# Shaping a nanobody against a TonB C-terminal domain

An arginine stood out at this site on the target, a TonB C-terminal domain-containing protein from unclassified Puniceicoccaceae. Set in a loop between acidic and hydrophobic residues, it offered a binder both a charged tip and a greasy stem.

Target sequence: MSAAFGLGGFSTRPDAMAEMKEFFMVSELDEKPRMINFVRPEKPFLLRKDRVSGYTRVRFRVDENGDMLRIERFTETTHPILEDSVRAVFKRWKMTEPRKNGRPVKAIVELPIKF

Starting nanobody: QVQLVESGGGLVQAGDSLRLSCAASGRTFSTADYGWFRQALGKEREFVAVILSSRGRTYYTDSVKGRFTISRDNAKNTVYLQMNSLKPEDTAVYYCARIRDDPVGNIQSVDLYDYWGQGTQVTVSS

Backbone model:
Amino acid sequence: MSAAFGLGGFSTRPDAMAEMKEFFMVSELDEKPRMINFVRPEKPFLLRKDRVSGYTRVRFRVDENGDMLRIERFTETTHPILEDSVRAVFKRWKMTEPRKNGRPVKAIVELPIKF
Amino acid sequence: QVQLVESGGGLVQAGDSLRLSCAASGRTFSTADYGWFRQALGKEREFVAVILSSRGRTYYTDSVKGRFTISRDNAKNTVYLQMNSLKPEDTAVYYCARIRDDPVGNIQSVDLYDYWGQGTQVTVSS
Repeated sequence: MSAAFGLGGFSTRPDAMAEMKEFFMVSELDEKPRMINFVRPEKPFLLRKDRVSGYTRVRFRVDENGDMLRIERFTETTHPILEDSVRAVFKRWKMTEPRKNGRPVKAIVELPIKF
Repeated sequence: QVQLVESGGGLVQAGDSLRLSCAASGRTFSTADYGWFRQALGKEREFVAVILSSRGRTYYTDSVKGRFTISRDNAKNTVYLQMNSLKPEDTAVYYCARIRDDPVGNIQSVDLYDYWGQGTQVTVSS
């Protein structure tokens, strides 16, 4: 059989939709990233003085090297001021390489943070 | 259940070397990640080193970089900590620990580890 028929779809770009996937969720990864350098966000004074516990869940993007790209959103937060504490340290975090099919990939990670 | 047993601690002089061993039993060793922590008298337990099953990646606290080497032997289900150029400030109880199967967590935090050994004392005299 001629390989020419197999290549006839070059202009249709059926793989273009697969190439549009730039970021993988942790559940899709073969090697899930682990935090190597975690600078802990500071508990805000308002919560410390009243001995109040708090919680936030941050969804963020990491590159193929495990470097922090940007915060996508906070998916759950008990006290809005906690989000500022996370933003203050976010760029100092470092993770292991997220990997899929033996290759480093970009990933979307959700991290719960207790205060 | 997973059990971790440290050995190889002792009393040594500054500048000496020691090799600690951590024998792991129970569940599959080769897919798990392991670390070493230490606790000096009157201080909190602190991160020393970790070795990941993924590609054998290793990470160290700054004060031991270049002096300590973590390694693993999957055939013997054993993790090692080679400690060279020991200093009096390295005196502590050393603990082997196994990382739990969380998708994300800080390898330097005790909270990431769900199994711990009983510890082995290392004392470095001047």

All the structures and binding outcomes here were computed, not measured. Residues are numbered sequentially along each chain, not by an antibody scheme.

That arginine, target R34, formed a salt bridge with D33 in CDR1, the nanobody's first binding loop. CDR2 lay near target E31 and R99, while CDR3 ran along target R34 to F38. A script made each mutant from the baseline, meaning the best design so far, and every replacement was in the nanobody.

## The edge of CDR3 and the CDR2 turn

D102W replaced a CDR3 aspartate that only grazed target K32. Against the target, this mutant was predicted to perform worse than the baseline. It had no reliable bound structure, and so faint an original contact does little to explain the loss.

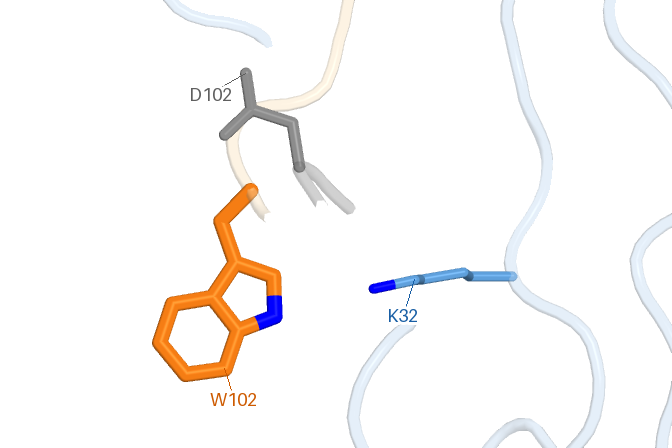
D102W laid onto the earlier pose near target K32, with the old side chain in gray, the new one in orange and the target in blue. In every panel, a dashed line is a polar contact in that particular model; only those that persist from model to model count as bonds in the text.

S54K, D102Q and N106M came together. S54 had hydrogen-bonded to target E31, D102 had brushed target K32, and N106 had rested against target F38. As a result of the replacements, predicted affinity decreased. No convincing complex emerged, and the blame could not be divided among them.

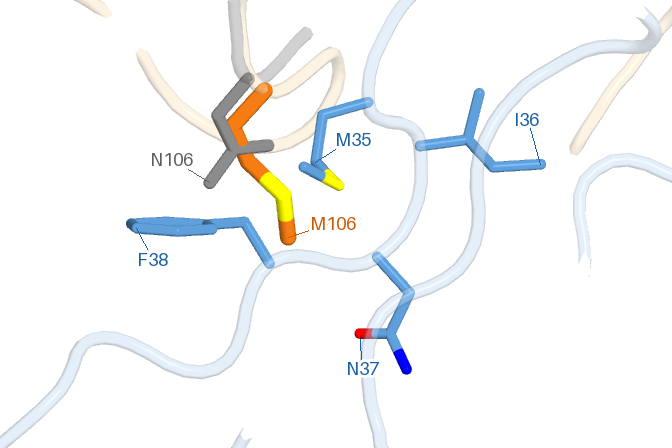
N106M beside target M35, I36, N37 and F38.

S54Y alone put an aromatic ring in place of the serine bonded to target E31. Its modelled consequence for complex formation was a loss. The nanobody could not be placed with confidence, perhaps because this turn had little room for a large side chain.

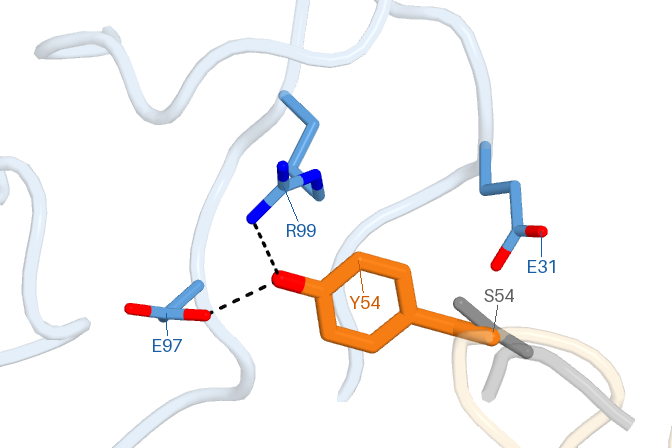
S54Y near target E31, E97 and R99.

P103W changed a CDR3 proline with no lasting target contact. When introduced, it had essentially no effect on predicted binding, and the baseline stayed. The tryptophan lay against target P112 and its backbone bonded to target R34, while nanobody R55 gained a salt bridge to target E97. Extra contacts did not automatically make a better design.

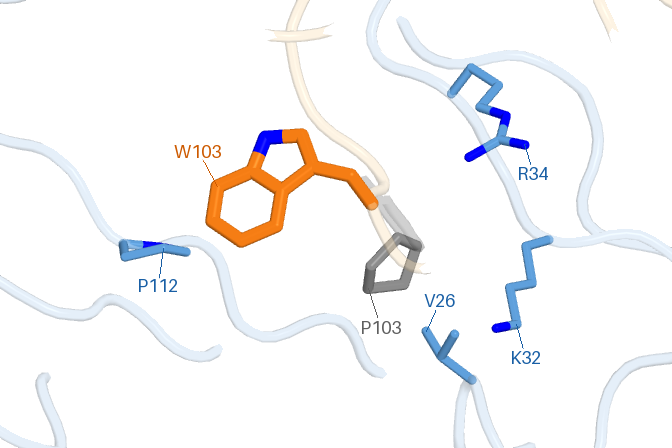
P103W among target V26, K32, R34 and P112.

L52G, R55G and R57N all fell in CDR2. L52 had skimmed target R34 and T96, R55 had pressed against the similarly charged target R99, and R57 had scarcely reached target E97. With these replacements, predicted binding went up, and the mutant became the baseline.

The pose shifted. N57 hydrogen-bonded to target E31 and the backbone of target E97, and leaned on target R99, while the backbones of nanobody S53 and S54 also bonded to E31. Less charge repulsion and less bulk probably let the loop settle, though this mutant could not separate the contributions.

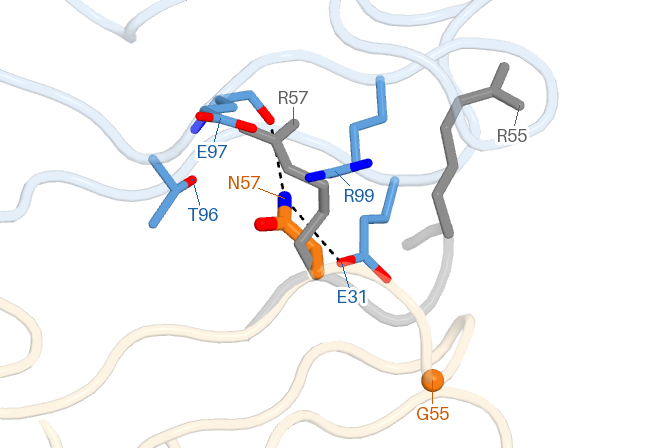
R57N and R55G near target E31, T96, E97 and R99, with the old binder laid onto the new pose.

## CDR3 along target R34 to F38

I99E, V104L and I107D altered hydrophobic residues of CDR3. I99 had lightly touched target R34, and V104 had sat against target F38 and L111, its backbone bonded to target R40. I107 had packed against target R34 and I36 and paired backbones with target M35. This mutant was predicted to perform far worse than the baseline. No dependable pose was found. Putting a charge into the greasy contact made by I107 was a plausible cause, but was not tested alone.

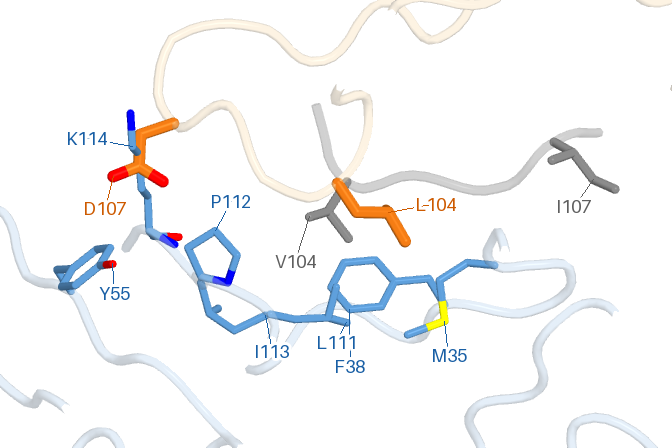
V104L and I107D laid onto the earlier pose, near target M35, F38, L111 and P112.

I99L only moved the branch point of the side chain that grazed target R34. As a result, computed affinity increased, and the leucine was carried forward. It now packed against R34, although nanobody N57 lost a hydrogen bond to target E31. Leucine's shape probably fitted the arginine's stem better.

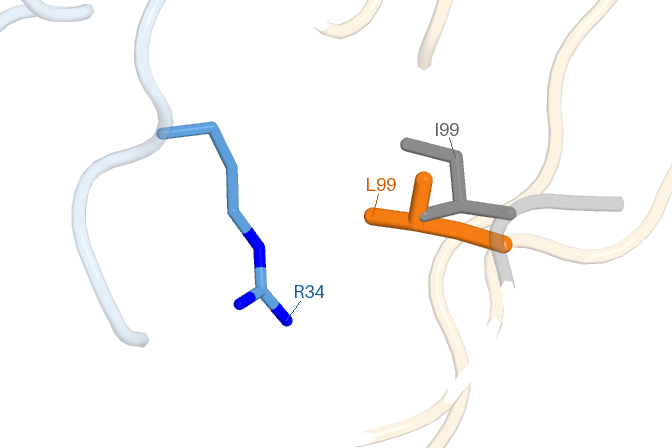
I99L beside target R34.

D33Y, G105F and N106L were combined. D33 had held the salt bridge to target R34, G105 had brushed target M35 and F38, and N106 had hydrogen-bonded to the backbone of target N37 and F38. The predicted consequence for complex formation was a loss. Y33 found hydrogen bonds to target E31, K32 and T96, L106 lay along target M35, N37 and F38, and F105 touched very little. These contacts apparently did not repay the lost salt bridge and backbone bonds.

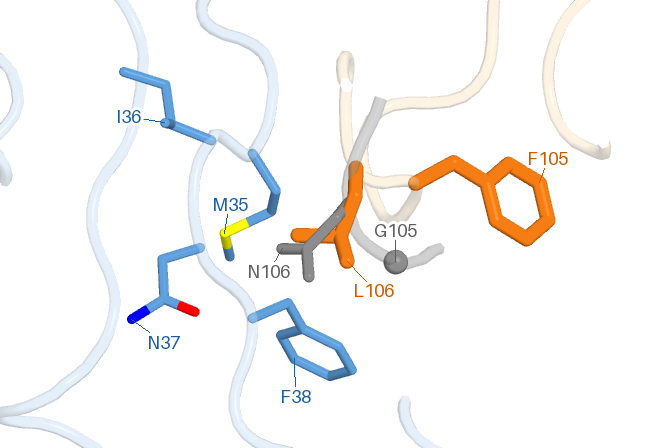
N106L and G105F alongside target M35 to F38.

N57S, G105S and N106D changed the asparagine lying between target E31, E97 and R99, the glycine near target M35, and the asparagine bonded to target N37 and F38. When introduced, they greatly impaired modelled binding. S57 still made hydrogen bonds but lost its packing, and D106 kept the bond to F38 but not to N37. Aspartate lacks asparagine's hydrogen-bond donor, which may have mattered. New salt bridges from nanobody D101 to target K32 and R34 did not rescue the mutant.

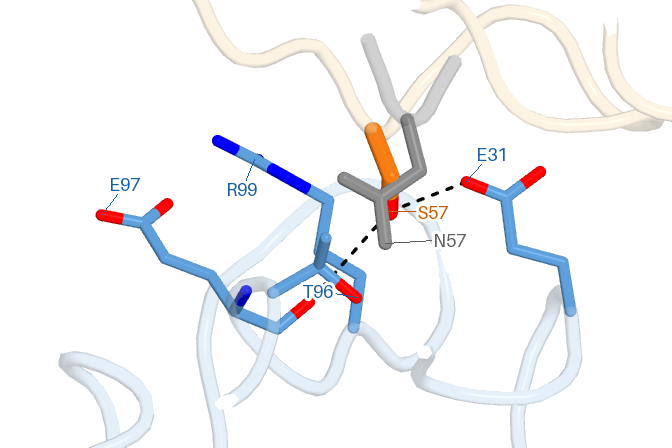
N57S among target E31, T96, E97 and R99.

## Contacts around target R34 and I36

Y59F, L99S and P103N replaced a CDR2 tyrosine resting on target I36 and the leucine and proline that now both lay against target R34. With these replacements, predicted binding went down. F59 kept the I36 contact, S99 traded packing for a hydrogen bond to R34, and N103 hardly met the target. Losing the nonpolar cover on the arginine was one likely cost.

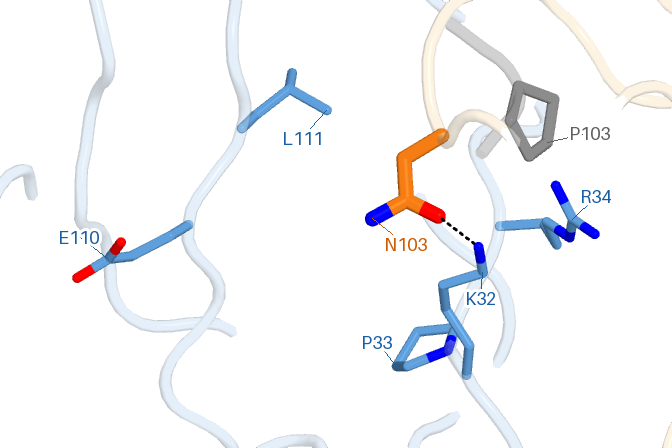
P103N near target K32, P33, R34, E110 and L111.

Y59K exchanged the ring on target I36 for a lysine. Against the target, this form was predicted to perform far worse than the baseline. It yielded no trustworthy complex, presumably because a charged group was a poor neighbour for isoleucine.

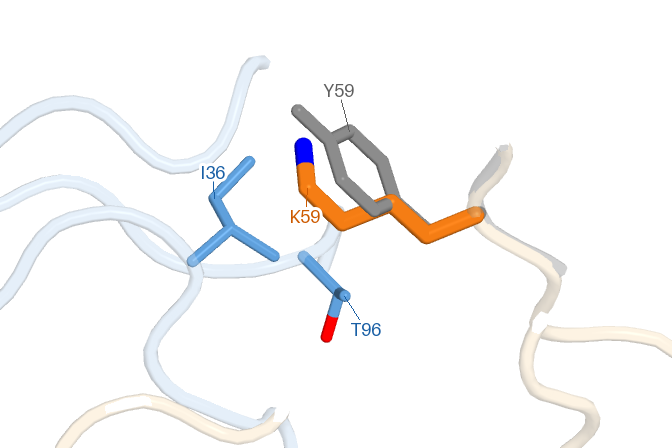
Y59K laid onto the earlier pose beside target I36 and T96.

D33G, L99F and N106V changed the salt-bridge partner of target R34, the leucine against that arginine, and the asparagine bonded to target N37 and F38. As a result, computed affinity decreased sharply. F99 still packed against R34, but G33 lost steady contact, and V106 touched target I36 and F38 without hydrogen bonding. Removing the polar anchors together probably accounted for much of the drop.

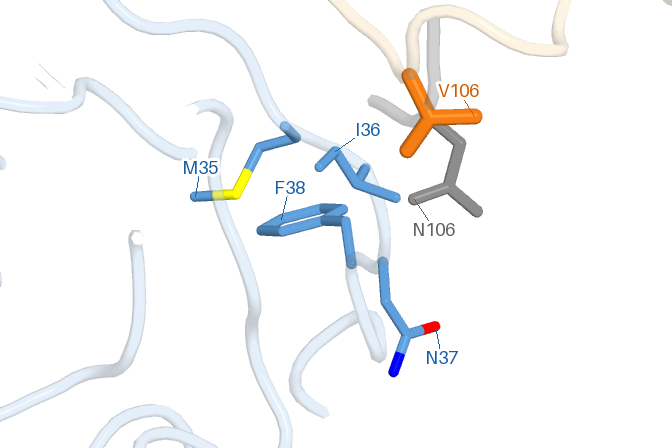
N106V beside target M35 to F38.

Y59V put a small, branched side chain where the tyrosine had met target I36. Its predicted consequence for complex formation was a large gain, and it joined the baseline. Valine kept the I36 contact, and the main changes appeared further along CDR2. Nanobody S54 packed against target E31, and the backbones of G55 and G56 bonded to that glutamate, although N57 came off target R99. A smaller, still hydrophobic residue seemed to let the turn close around E31.

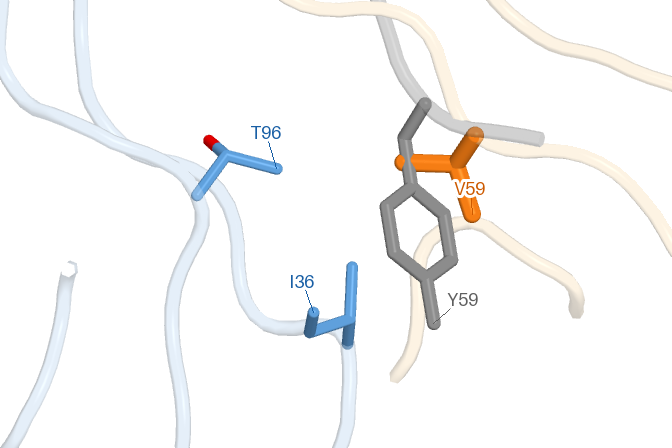
Y59V beside target I36 and T96.

## The loops facing target E31 and F38

S54G, N57S and N106D came as a set. S54 and N57 had gripped target E31 through backbone and side chain, N57 had also contacted target T96 and E97, and N106 had bonded to target N37 and F38. When introduced, the replacements severely impaired predicted binding. G54 and S57 kept their backbone bonds to E31 but made no side-chain bonds, and D106 merely rested on target I36. The loss likely reflected weaker hydrogen bonding in both loops.

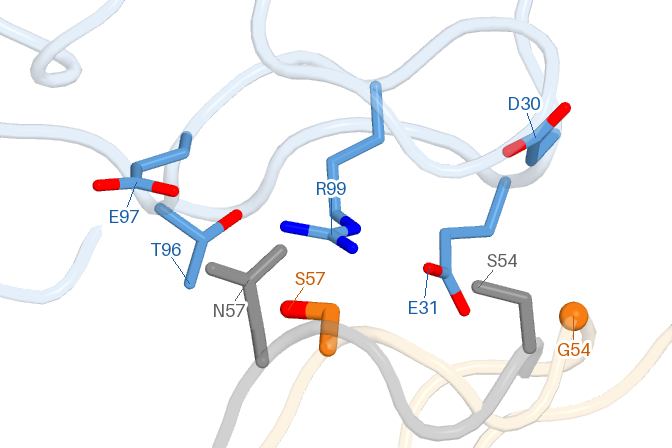
N57S and S54G near target D30, E31, T96, E97 and R99.

N106Y changed only the asparagine bonded to the backbone of target N37 and F38. With this replacement, modelled binding went down. Tyrosine lay against target I36 and N37 without those bonds, while nanobody V104 lost target L111 and nanobody Q108 lost target I36. The compact amide apparently both held the target backbone and kept its own neighbours in place.

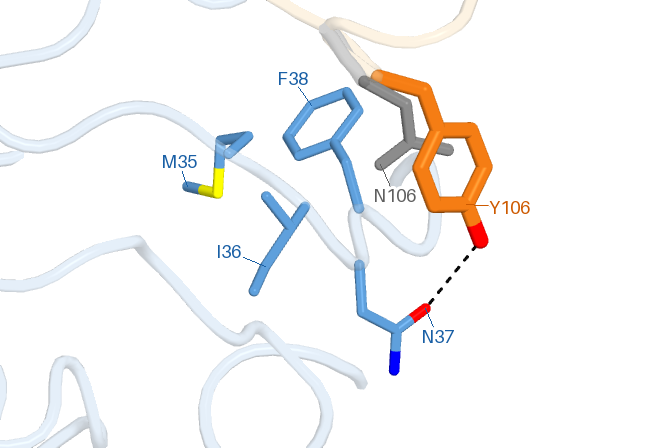
N106Y alongside target M35 to F38.

G56W, P103E and G105I replaced a glycine whose backbone bonded to target E31, the proline on target R34, and a glycine skimming target M35 and F38. This mutant was predicted to perform far worse than the baseline. No credible bound arrangement appeared. Bulky residues may have distorted the loops at the glycines, but there were no contacts to confirm it.

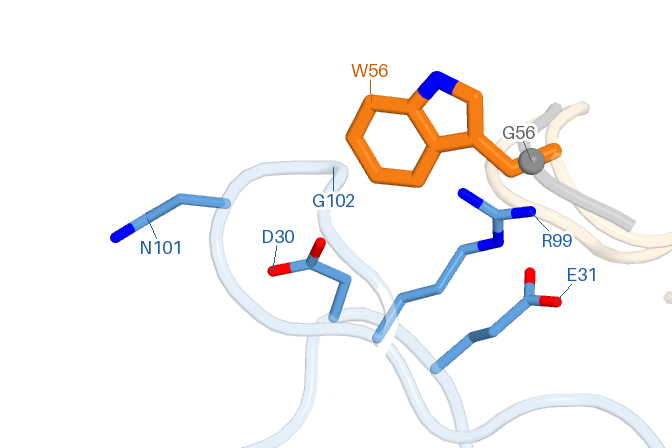
G56W near target D30, E31, R99, N101 and G102.

G52L restored the original leucine where glycine only just reached target E31. As a result, predicted affinity decreased, even though the leucine packed against target E31, R34 and T96. The contacts alone did not explain this. The reversal did show that glycine was preferred in this baseline, perhaps because it left room for the loop to approach.

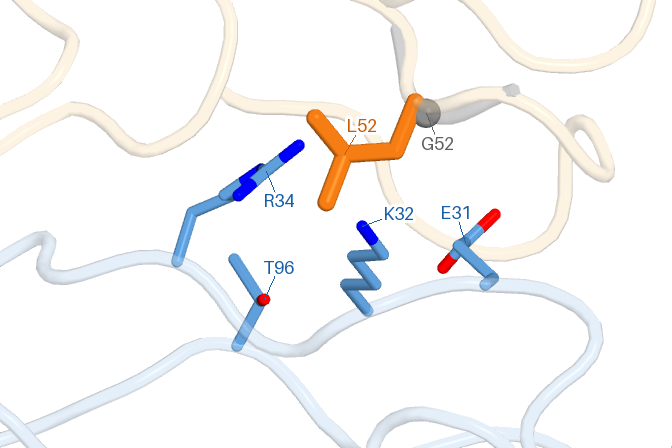
G52L among target E31, K32, R34 and T96.

V104M lengthened the CDR3 valine nestled against target F38, L111 and P112. The computed consequence for complex formation was a loss. Methionine kept F38 but exchanged the other contacts for target I113, and nanobody G55 and G56 lost their bonds to target E31. The longer side chain may have nudged the whole binder out of position.

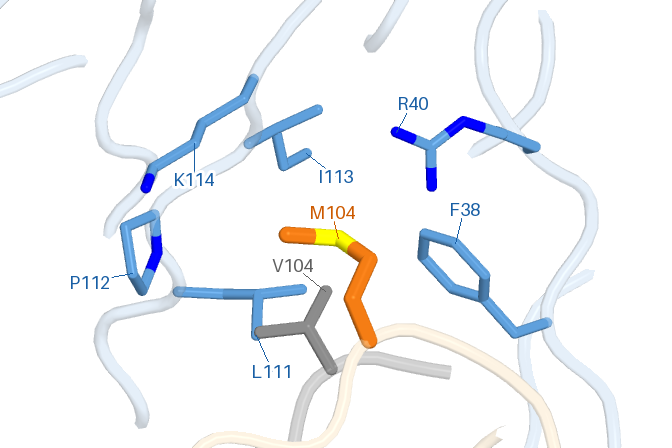
V104M near target F38, R40, L111, P112 and I113.

## The whole interface

The best design was the baseline established by Y59V, carrying L52G, R55G, R57N, Y59V and I99L. It was predicted to bind far better than the starting nanobody, with a confidently modelled interface.

Final nanobody: QVQLVESGGGLVQAGDSLRLSCAASGRTFSTADYGWFRQALGKEREFVAVIGSSGGNTVYTDSVKGRFTISRDNAKNTVYLQMNSLKPEDTAVYYCARLRDDPVGNIQSVDLYDYWGQGTQVTVSS

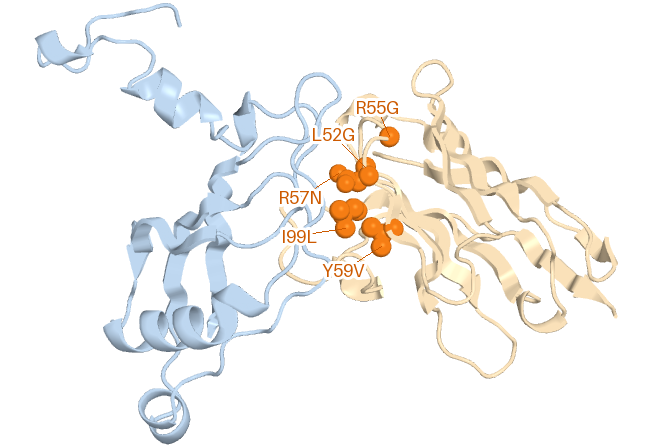
The final complex, with the target in pale blue, the binder in pale orange and side chains that differ from the start as orange spheres.

Around target E31, the predictions favored a compact, uncharged CDR2. Glycines at nanobody positions 52, 55 and 56 offered room or backbone hydrogen bonds, and S54 and N57 added small polar side chains. At target R34, they favored an acidic partner, D33, with nonpolar packing from L99, P103 and I107.

The hydrophobic patches were best served by modest side chains: V59 against target I36, and V104 against target F38, L111 and P112. Along the target backbone from M35 to F38, nanobody N106, I107 and Q108 supplied hydrogen bonds, and every mutant that replaced N106 was predicted to bind less well.

The predictions argued against bulk in the CDR2 turn, lysine at 59, tryptophan at 102 and a longer side chain at 104. Less certainly, because those replacements came in groups, they also argued against positive charge facing target R99, acids at 99 or 107, and giving up the D33 salt bridge.